Mutations in a minibinder against bis(5'-nucleosyl)-tetraphosphatase

The binder covers a surface of strands, loops and a short stretch of helix on the asymmetrical bis(5'-nucleosyl)-tetraphosphatase from Bacillota. This surface mixes nonpolar and charged side chains, and the 72-residue minibinder meets it with two helices.

Target sequence: MTEEKSCGAVVYSQSAEVFVYLILRHTAGHWSFPKGHMEGSETEIETALREISEETGLTVKLDPGFRQTNIYAPKPDVTKEVIYFIARSASLKVRIQLTEITAMQWCPLPEALTLLTYETDRMILRQADAYLKSVADK

Starting binder sequence: MNPENEKIIKELEEMIKRLKEILSQLFEIAQELQRQGDEKFDDLIEIITEIMVRLFVIITYMNKIIEKLESQ

Predicted complex (target, then binder):
């Protein structure tokens, strides 16, 4: 049994009262969040920040208060875990890493839900949006 | 719902439809520039992105007007 672990984040920004989320099209053709494999002795947060920087050029403020896990089996003898945090970007300026990413879009929740390829990513985005709205009320 | 509110709602919905068509066109332009992969386009892509985000905000507020009219 082989275990794989990746870390990333729902990256957001805010324009007026509207949250917008960064969705990336990966070279495999699906739309999802920035993420990637842990390297060396990185923590989950260090991995997420490095992958965001590599794939998008963004420097973000990560909020570890949101942490959601997606677990699945890409092959019969492999279990993959993806940890997603939430992170704020002050900038909308993205420079995609073309070896991994072919397109990007910043969009609010309804459009982002349509753009995402996988339902599990849609569930994570809904949870992230609910989280942001709950901390904004405080 | 009164007929005048229904007329206004329909006018707003048509405007939203046209704005979404513009968003689709802007997305295609931005995607083509991204596909070319030349960093000289990074600032242009950012400008297009900022326009698109502002259009999403406008649509959000237009939908708020519709919601208020529907609640009367």
């Amino acid at each position: 049994m082989t275990e794989e672990k990746s870390c990333g984040a729902v990256v957001y920004s805010q324009s007026a009262e509207v949250f917008v989320y960064l969705i990336l099209r990966h070279t495999a053709g699906h739309w999802s969040f920035p993420k990637g494999h842990m390297e060396g002795s990185e923590t989950e947060i260090e991995t997420a920040l490095r992958e965001i920087s590599e794939e998008t050029g963004l420097t973000v403020k990560l909020d570890p208060g949101f942490r959601q896990t997606n677990i699945y089996a890409p092959k019969p003898d492999v279990t993959k875990e993806v940890i997603y945090f939430i992170a704020r970007s002050a900038s909308l300026k993205v420079r995609i890493q073309l070896t991994e990413i072919t397109a990007m879009q910043w969009c609010p929740l309804p459009e982002a839900l349509t753009l995402l390829t996988y339902e599990t990513d849609r569930m994570i985005l809904r949870q992230a949006d609910a989280y942001l709205k709950s901390v904004a009320d405080k | 719902m009164n007929p005048e509110n229904e007329k206004i709602i329909k006018e707003l919905e048509e405007m939203i439809k046209r704005l979404k068509e513009i968003l689709s066109q802007l997305f295609e332009i931005a995607q083509e520039l991204q596909r070319q992969g030349d960093e000289k386009f990074d600032d242009l892509i950012e400008i297009i992105t900022e326009i698109m985000v502002r259009l999403f905000v406008i649509i959000t507020y237009m939908n708020k007007i519709i919601e208020k009219l529907e609640s009367q």

All structures are models, and computation, not experiment, decides whether a mutation strengthens binding, weakens it or leaves it alone. Each variant is made from and compared with the parent sequence, meaning the best design up to that point.

1. Mutating glutamine 34 to tyrosine in helix 1 is predicted to weaken binding. The glutamine rests against target Ala103 and hydrogen-bonds to the Met104 backbone. Tyrosine instead bonds to the target's Val94 backbone and lies against Ile96 and Met104, while binder Gln31 gains a bond to the target's Thr102 backbone. These contacts do not explain the decline.

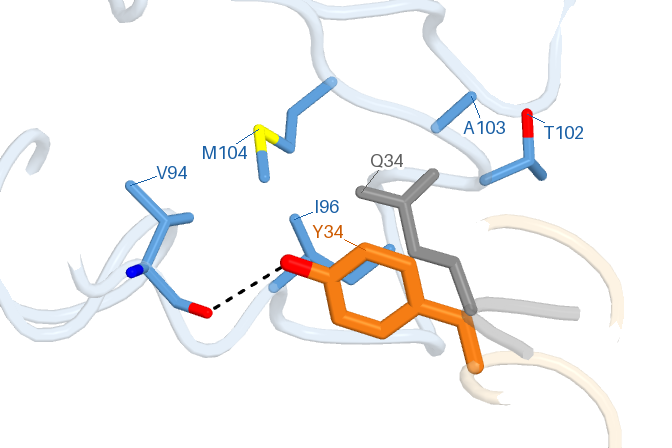
Glutamine 34 (gray) to tyrosine (orange), with target Val94, Ile96, Ala103 and Met104 in blue. Each close-up shows one of several predicted models, with close polar atoms joined by dashes; some don't hold up in repeat predictions, and the text doesn't count them.

2. With phenylalanine 56 to alanine in helix 2, predicted affinity is far lower. The ring sits against target Cys107, Pro108 and Glu111, whereas the alanine variant cannot be placed reliably on the target. A methyl group probably leaves too much of this patch uncovered.

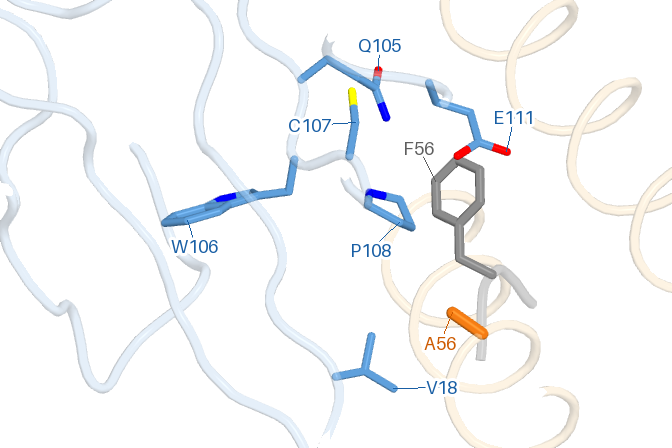
Phenylalanine 56 to alanine, with target Trp106, Cys107, Pro108 and Glu111.

3. Changing asparagine 63 to arginine in helix 2 improves the modelled interface. Asparagine has no stable partner, but arginine reaches target Pro110 and forms a salt bridge with Glu111. Binder Lys20 also pairs with that glutamate, and binder Phe27 gains contact with target Ala103. A long, positive side chain appears to suit this acidic spot, and Arg63 enters the parent sequence.

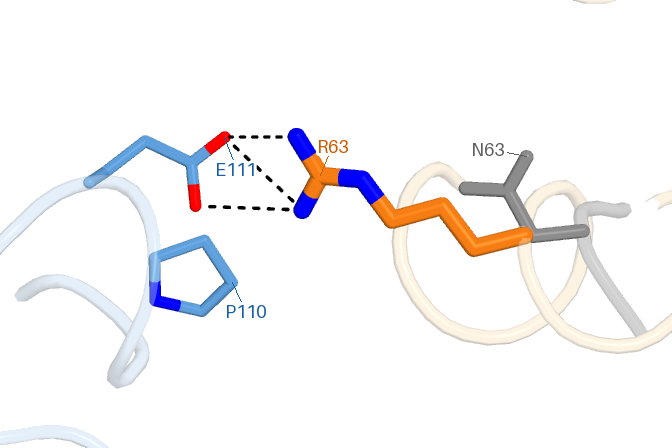
Asparagine 63 to arginine, with target Pro110 and Glu111.

4. Threonine 49 to isoleucine, in helix 2, lowers predicted affinity. The side chain trades contact with target Trp106 for Met104, and binder Tyr61 gains a hydrogen bond to the target's Ala16 backbone. The larger, wholly nonpolar residue may fit less well here, although the contacts give no clear cause.

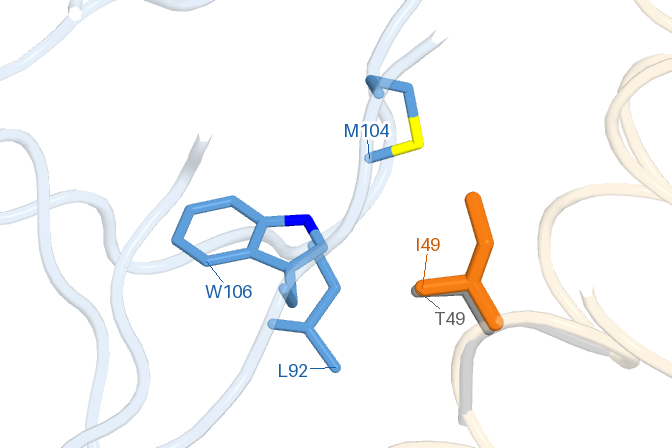
Threonine 49 to isoleucine, with target Leu92, Met104 and Trp106.

5. Together, glutamine 31 to aspartate in helix 1 and aspartate 43 to glutamate in helix 2 leave predicted affinity about the same. Position 31 exchanges contact with target Ala103 for a salt bridge to Arg25, while position 43 loses its bridge to target Lys93. The gain and loss may cancel, and neither mutation is kept.

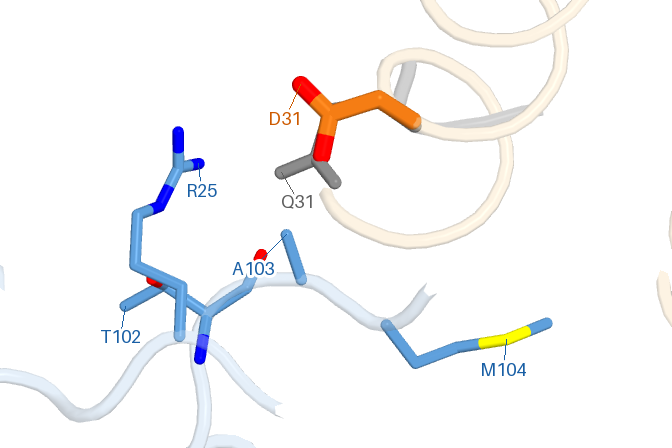
Glutamine 31 to aspartate, with target Arg25 and Ala103.

6. On mutation of phenylalanine 27 to threonine in helix 1, the modelled interface deteriorates. The ring spans target Trp31, Ala103 and Gln105, whereas threonine only grazes Gln105. Binder Lys20 loses its salt bridge to target Glu111. A hydrogen bond gained between binder Gln34 and the target's Met104 backbone apparently does not offset these losses.

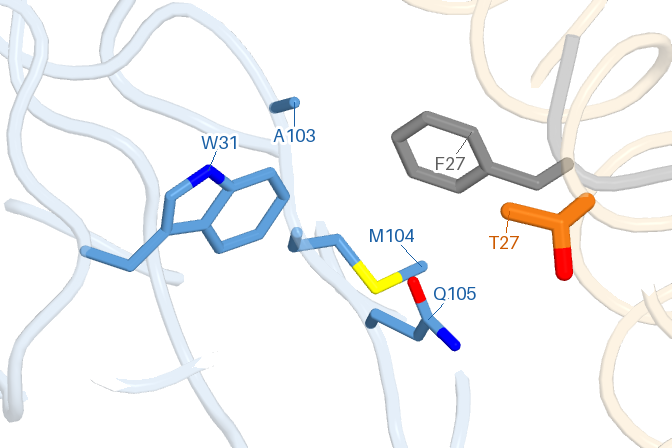
Phenylalanine 27 to threonine, with target Trp31, Ala103 and Gln105.

7. Glutamine 31 to proline is predicted to weaken binding greatly. Both residues touch target Ala103, but with proline, binder Phe27 loses contact with that alanine and binder Lys20 loses its bridge to target Glu111. Proline lacks the amide hydrogen needed for helical hydrogen bonding, so it plausibly distorts helix 1.

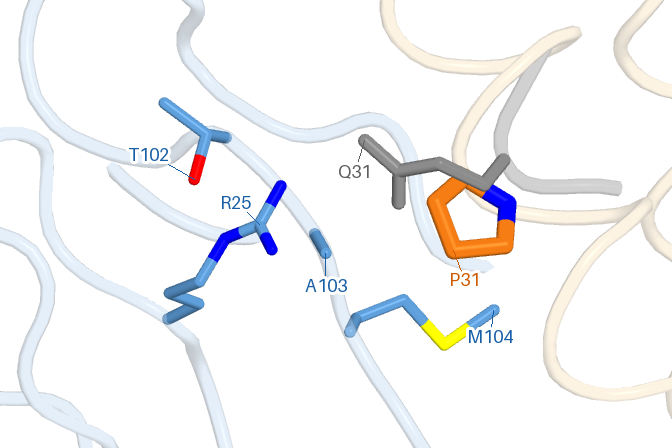
Glutamine 31 to proline, with target Thr102, Ala103 and Met104.

8. Combining glutamine 31 to asparagine with aspartate in place of glutamate 46, in helix 2, is predicted to strengthen binding. Asn31 eases away from target Ala103, only brushing it, Arg25 and Thr102. Asp46 keeps the contact with target Lys93 and adds a salt bridge to Arg95. Binder Asp42, Val53 and Tyr61 gain contacts with target Arg95, Trp106 and the Ala16 backbone, respectively, while binder Asp43 loses its bridge to target Lys93 and binder Thr49 loosens from target Trp106. The shorter acid may suit this basic loop, but neither mutation is tested alone. Both join the parent sequence.

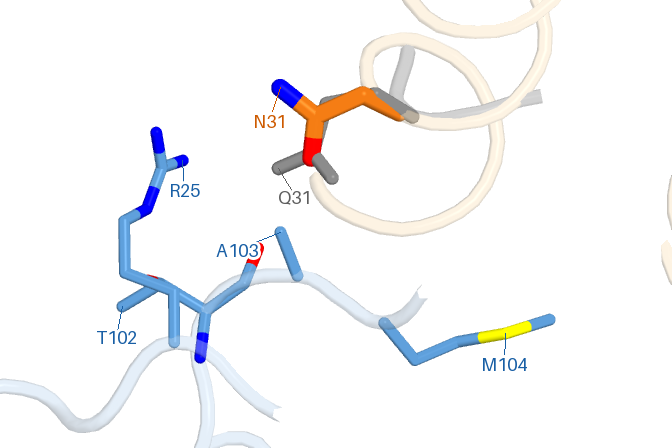
Glutamine 31 to asparagine, with target Arg25, Thr102 and Ala103.

9. Phenylalanine 27 to threonine, made in the new parent sequence, leaves predicted binding essentially unchanged. Ring contacts with target Trp31 and Ala103 give way to a hydrogen bond with Gln105, which loses its contact with binder Met52. Binder Asn31 now meets target Ala103 and bonds to the Met104 backbone, and binder Gln34 bonds to the target's Val94 backbone. These polar contacts may compensate more fully than in variant 6. Phe27 is retained.

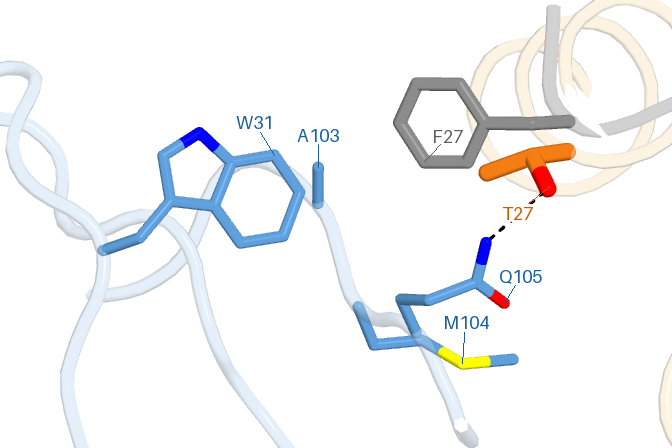
Phenylalanine 27 to threonine, with target Trp31, Ala103, Met104 and Gln105.

10. Predicted affinity is lower for threonine 60 to alanine in helix 2. Either residue touches target Val18, but binder Tyr61 loses its hydrogen bond to the target's Ala16 backbone. Threonine may help seat this part of the helix against the target loop.

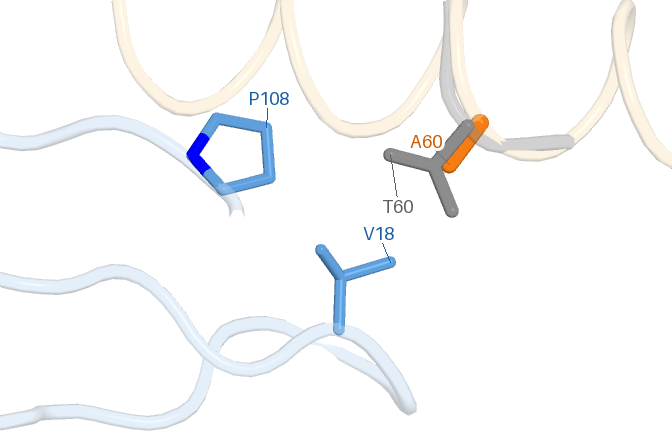
Threonine 60 to alanine, with target Val18 and Pro108.

11. With phenylalanine 27 to leucine and arginine 35 to glutamate, both in helix 1, the modelled interface deteriorates. Leucine meets target Gln105 instead of Trp31 and Ala103. Glu35 forms a salt bridge with target Arg25, where the arginine only skimmed Leu98. Losing the ring without the hydrogen bonds of variant 9 may be responsible, but the two effects cannot be separated.

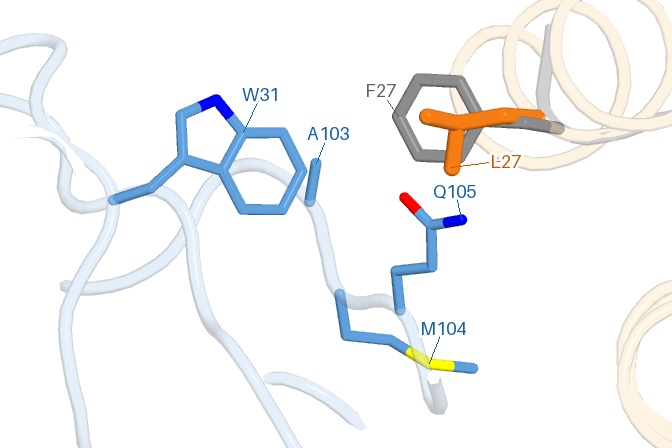
Phenylalanine 27 to leucine, with target Trp31, Ala103 and Gln105.

12. Lysine 20 to arginine and glutamine 34 to leucine, both in helix 1, together lower predicted affinity. Arginine keeps the salt bridge to target Glu111 but not lysine's close packing. Leu34 adds target Arg95 and Met104 to the existing Ile96 contact. Binder Asn31 and Arg35 gain hydrogen bonds to the target backbone, while binder Met52 leaves target Gln105. With such mixed changes, the cause is unclear.

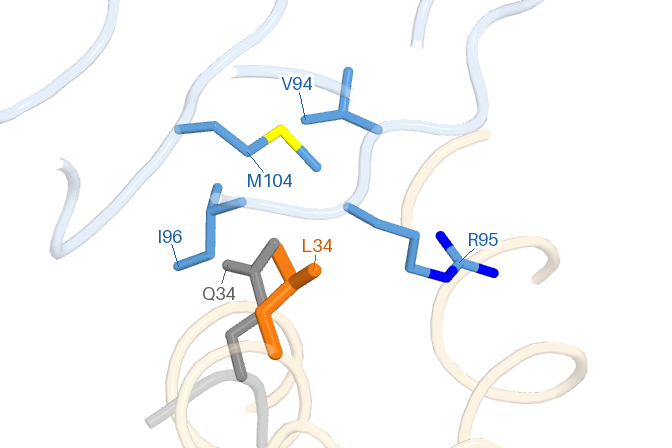
Glutamine 34 to leucine, with target Arg95, Ile96 and Met104.

13. Pairing lysine 20 to arginine with threonine 49 to isoleucine is predicted to weaken binding. Arg20 again keeps only the salt bridge to target Glu111. Isoleucine settles on target Met104, whereas threonine lightly touches Leu92, Met104 and Trp106. Isoleucine alone is unfavorable in variant 4, so the arginine need not be the cause.

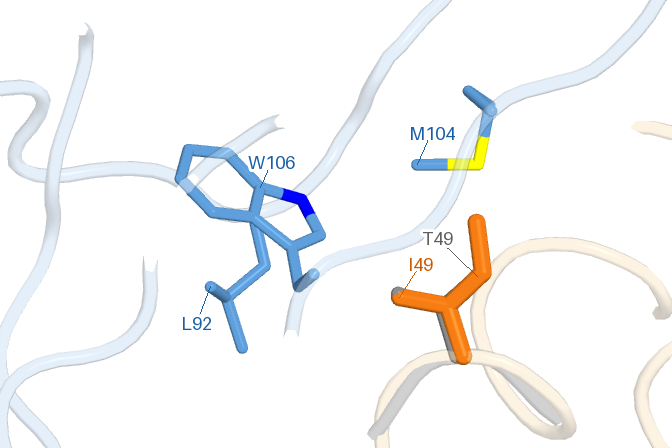
Threonine 49 to isoleucine, beside target Leu92, Met104 and Trp106.

14. Phenylalanine 41 to tyrosine in helix 2 makes no appreciable difference to predicted affinity. Neither ring has a lasting contact with the target, so the added hydroxyl presumably finds no partner there. The parent sequence stands.

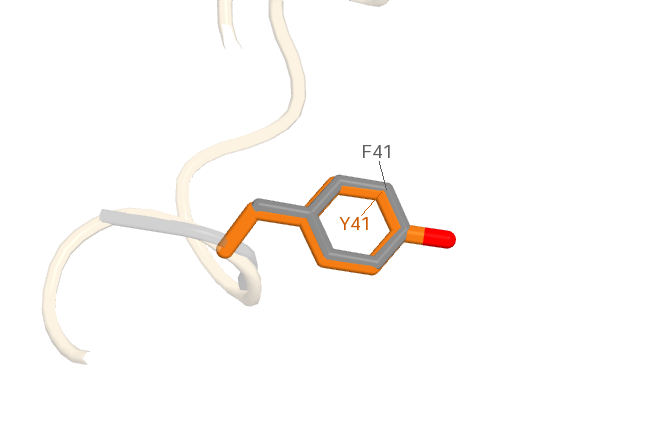
Phenylalanine 41 to tyrosine, with no target residue near enough to draw.

15. After mutation of arginine 35 to serine, the modelled interface is about as good as before. Only a glancing contact with target Leu98 disappears, suggesting that the arginine contributes little. Serine is not adopted.

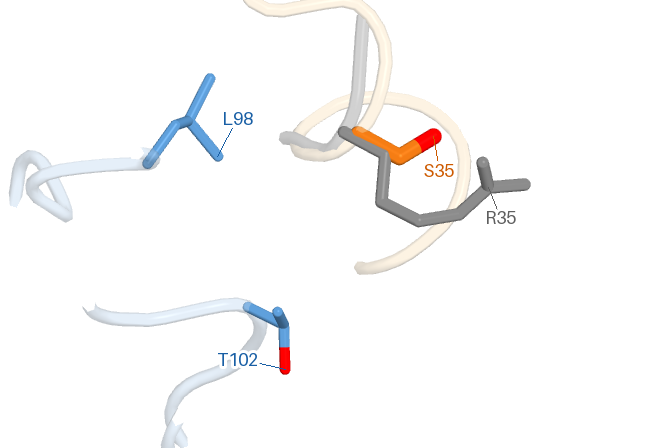
Arginine 35 to serine, with target Leu98 and Thr102.

16. When phenylalanine 27 to threonine accompanies threonine 60 to alanine, predicted affinity is lower. Thr27 exchanges target Trp31 and Ala103 for Gln105, with the same surrounding rearrangement as in variant 9. Ala60 still touches target Val18, but binder Tyr61 again loses its backbone hydrogen bond. The single mutations in variants 9 and 10 point to the alanine as the likelier cause.

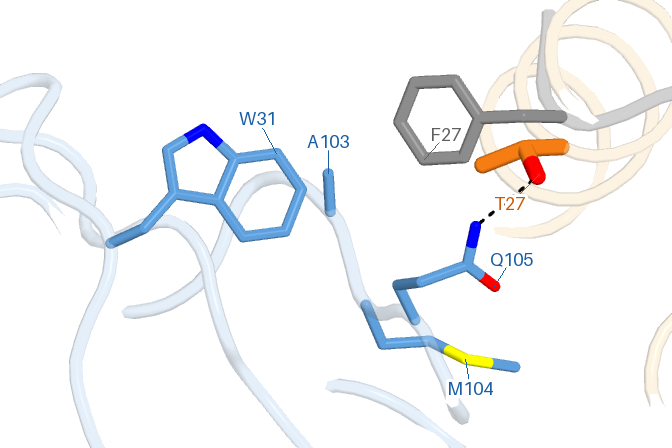
Phenylalanine 27 to threonine, beside target Trp31, Ala103 and Gln105.

17. Mutating phenylalanine 56 to leucine is predicted to weaken binding. Leucine still reaches target Pro108 and Glu111 but not Trp106 or Cys107. Binder Lys20 also parts from target Glu111, and binder Val53 from target Val20. Given the larger loss with alanine, this patch appears to need a broad ring, which leucine only partly replaces.

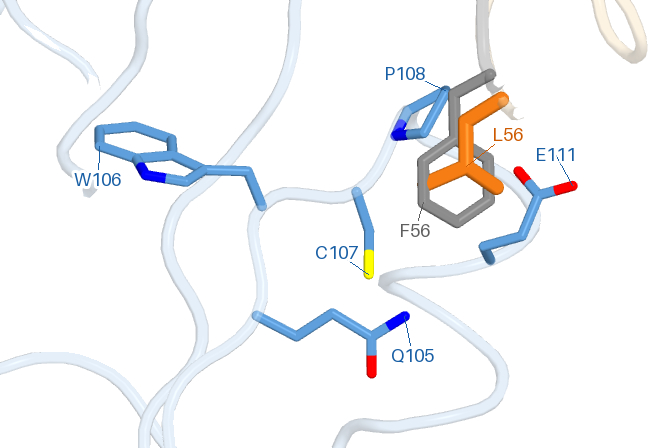
Phenylalanine 56 to leucine, with target Trp106, Cys107, Pro108 and Glu111.

18. With lysine 20 to tyrosine and arginine 63 to tyrosine, the modelled interface deteriorates. Tyr20 touches and hydrogen-bonds to target Glu111, but Tyr63 holds neither Pro110 nor Glu111, and binder Tyr61 loses its bond to target Ala16. Neutral rings cannot form salt bridges with the glutamate, which probably accounts for the decline, although each mutation's share is unknown.

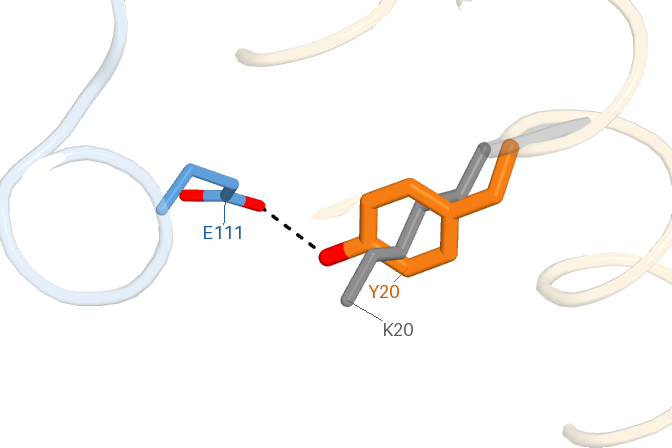
Lysine 20 to tyrosine, with target Glu111.

19. Proline 3 to glutamate, at the start of helix 1, leaves predicted affinity much as it was. Neither residue engages the target in a sustained way, consistent with a position outside the interface. The mutation is not kept.

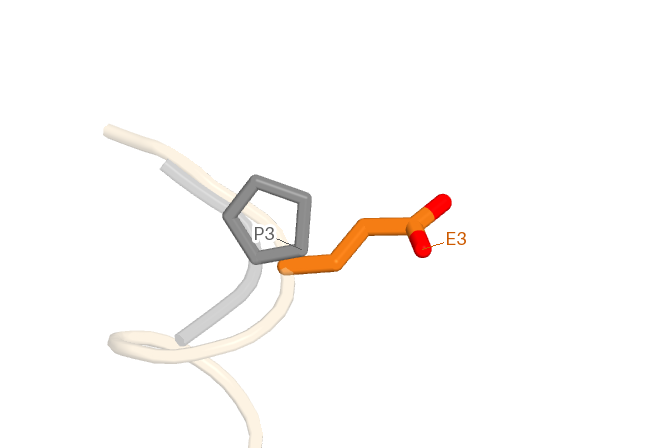
Proline 3 to glutamate, with no target residue near enough to draw.

The best design overall is variant 8, which carries asparagine 63 to arginine, glutamine 31 to asparagine and glutamate 46 to aspartate. Its predicted affinity is far higher than that of the starting design, and its interface is modelled with confidence.

Final binder sequence: MNPENEKIIKELEEMIKRLKEILSQLFEIANELQRQGDEKFDDLIDIITEIMVRLFVIITYMRKIIEKLESQ

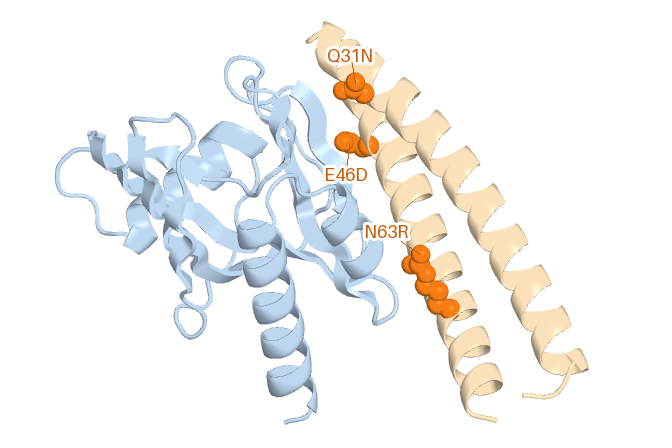
The final complex, with the target in pale blue, the binder in pale orange and side chains that differ from the start as orange spheres.

The predictions favor a largely nonpolar face on helix 2. It centers on an aromatic ring at binder position 56, covering target Trp106, Cys107, Pro108 and Glu111. Binder Val53, Val57 and Thr60 extend this face over target Leu92, Val20 and Val18, while binder Met52 meets target Gln105 and binder Tyr61 hydrogen-bonds to the target's Ala16 backbone.

Around this face, they favor complementary charge: positive binder residues Lys20 and Arg63 at target Glu111, and acidic binder residues Asp42 and Asp46 at the target loop bearing Lys93 and Arg95. On helix 1, Phe27 suits target Trp31 and Ala103, and threonine matches it only in the background containing Asn31 and Asp46. Glutamine is preferred to tyrosine at binder position 34, whereas positions 3, 35 and 41 tolerate the single mutations tried.

The predictions argue against shrinking binder positions 56 or 60, placing isoleucine at 49, removing the positive charges at 20 and 63 together, and introducing proline into helix 1 at position 31.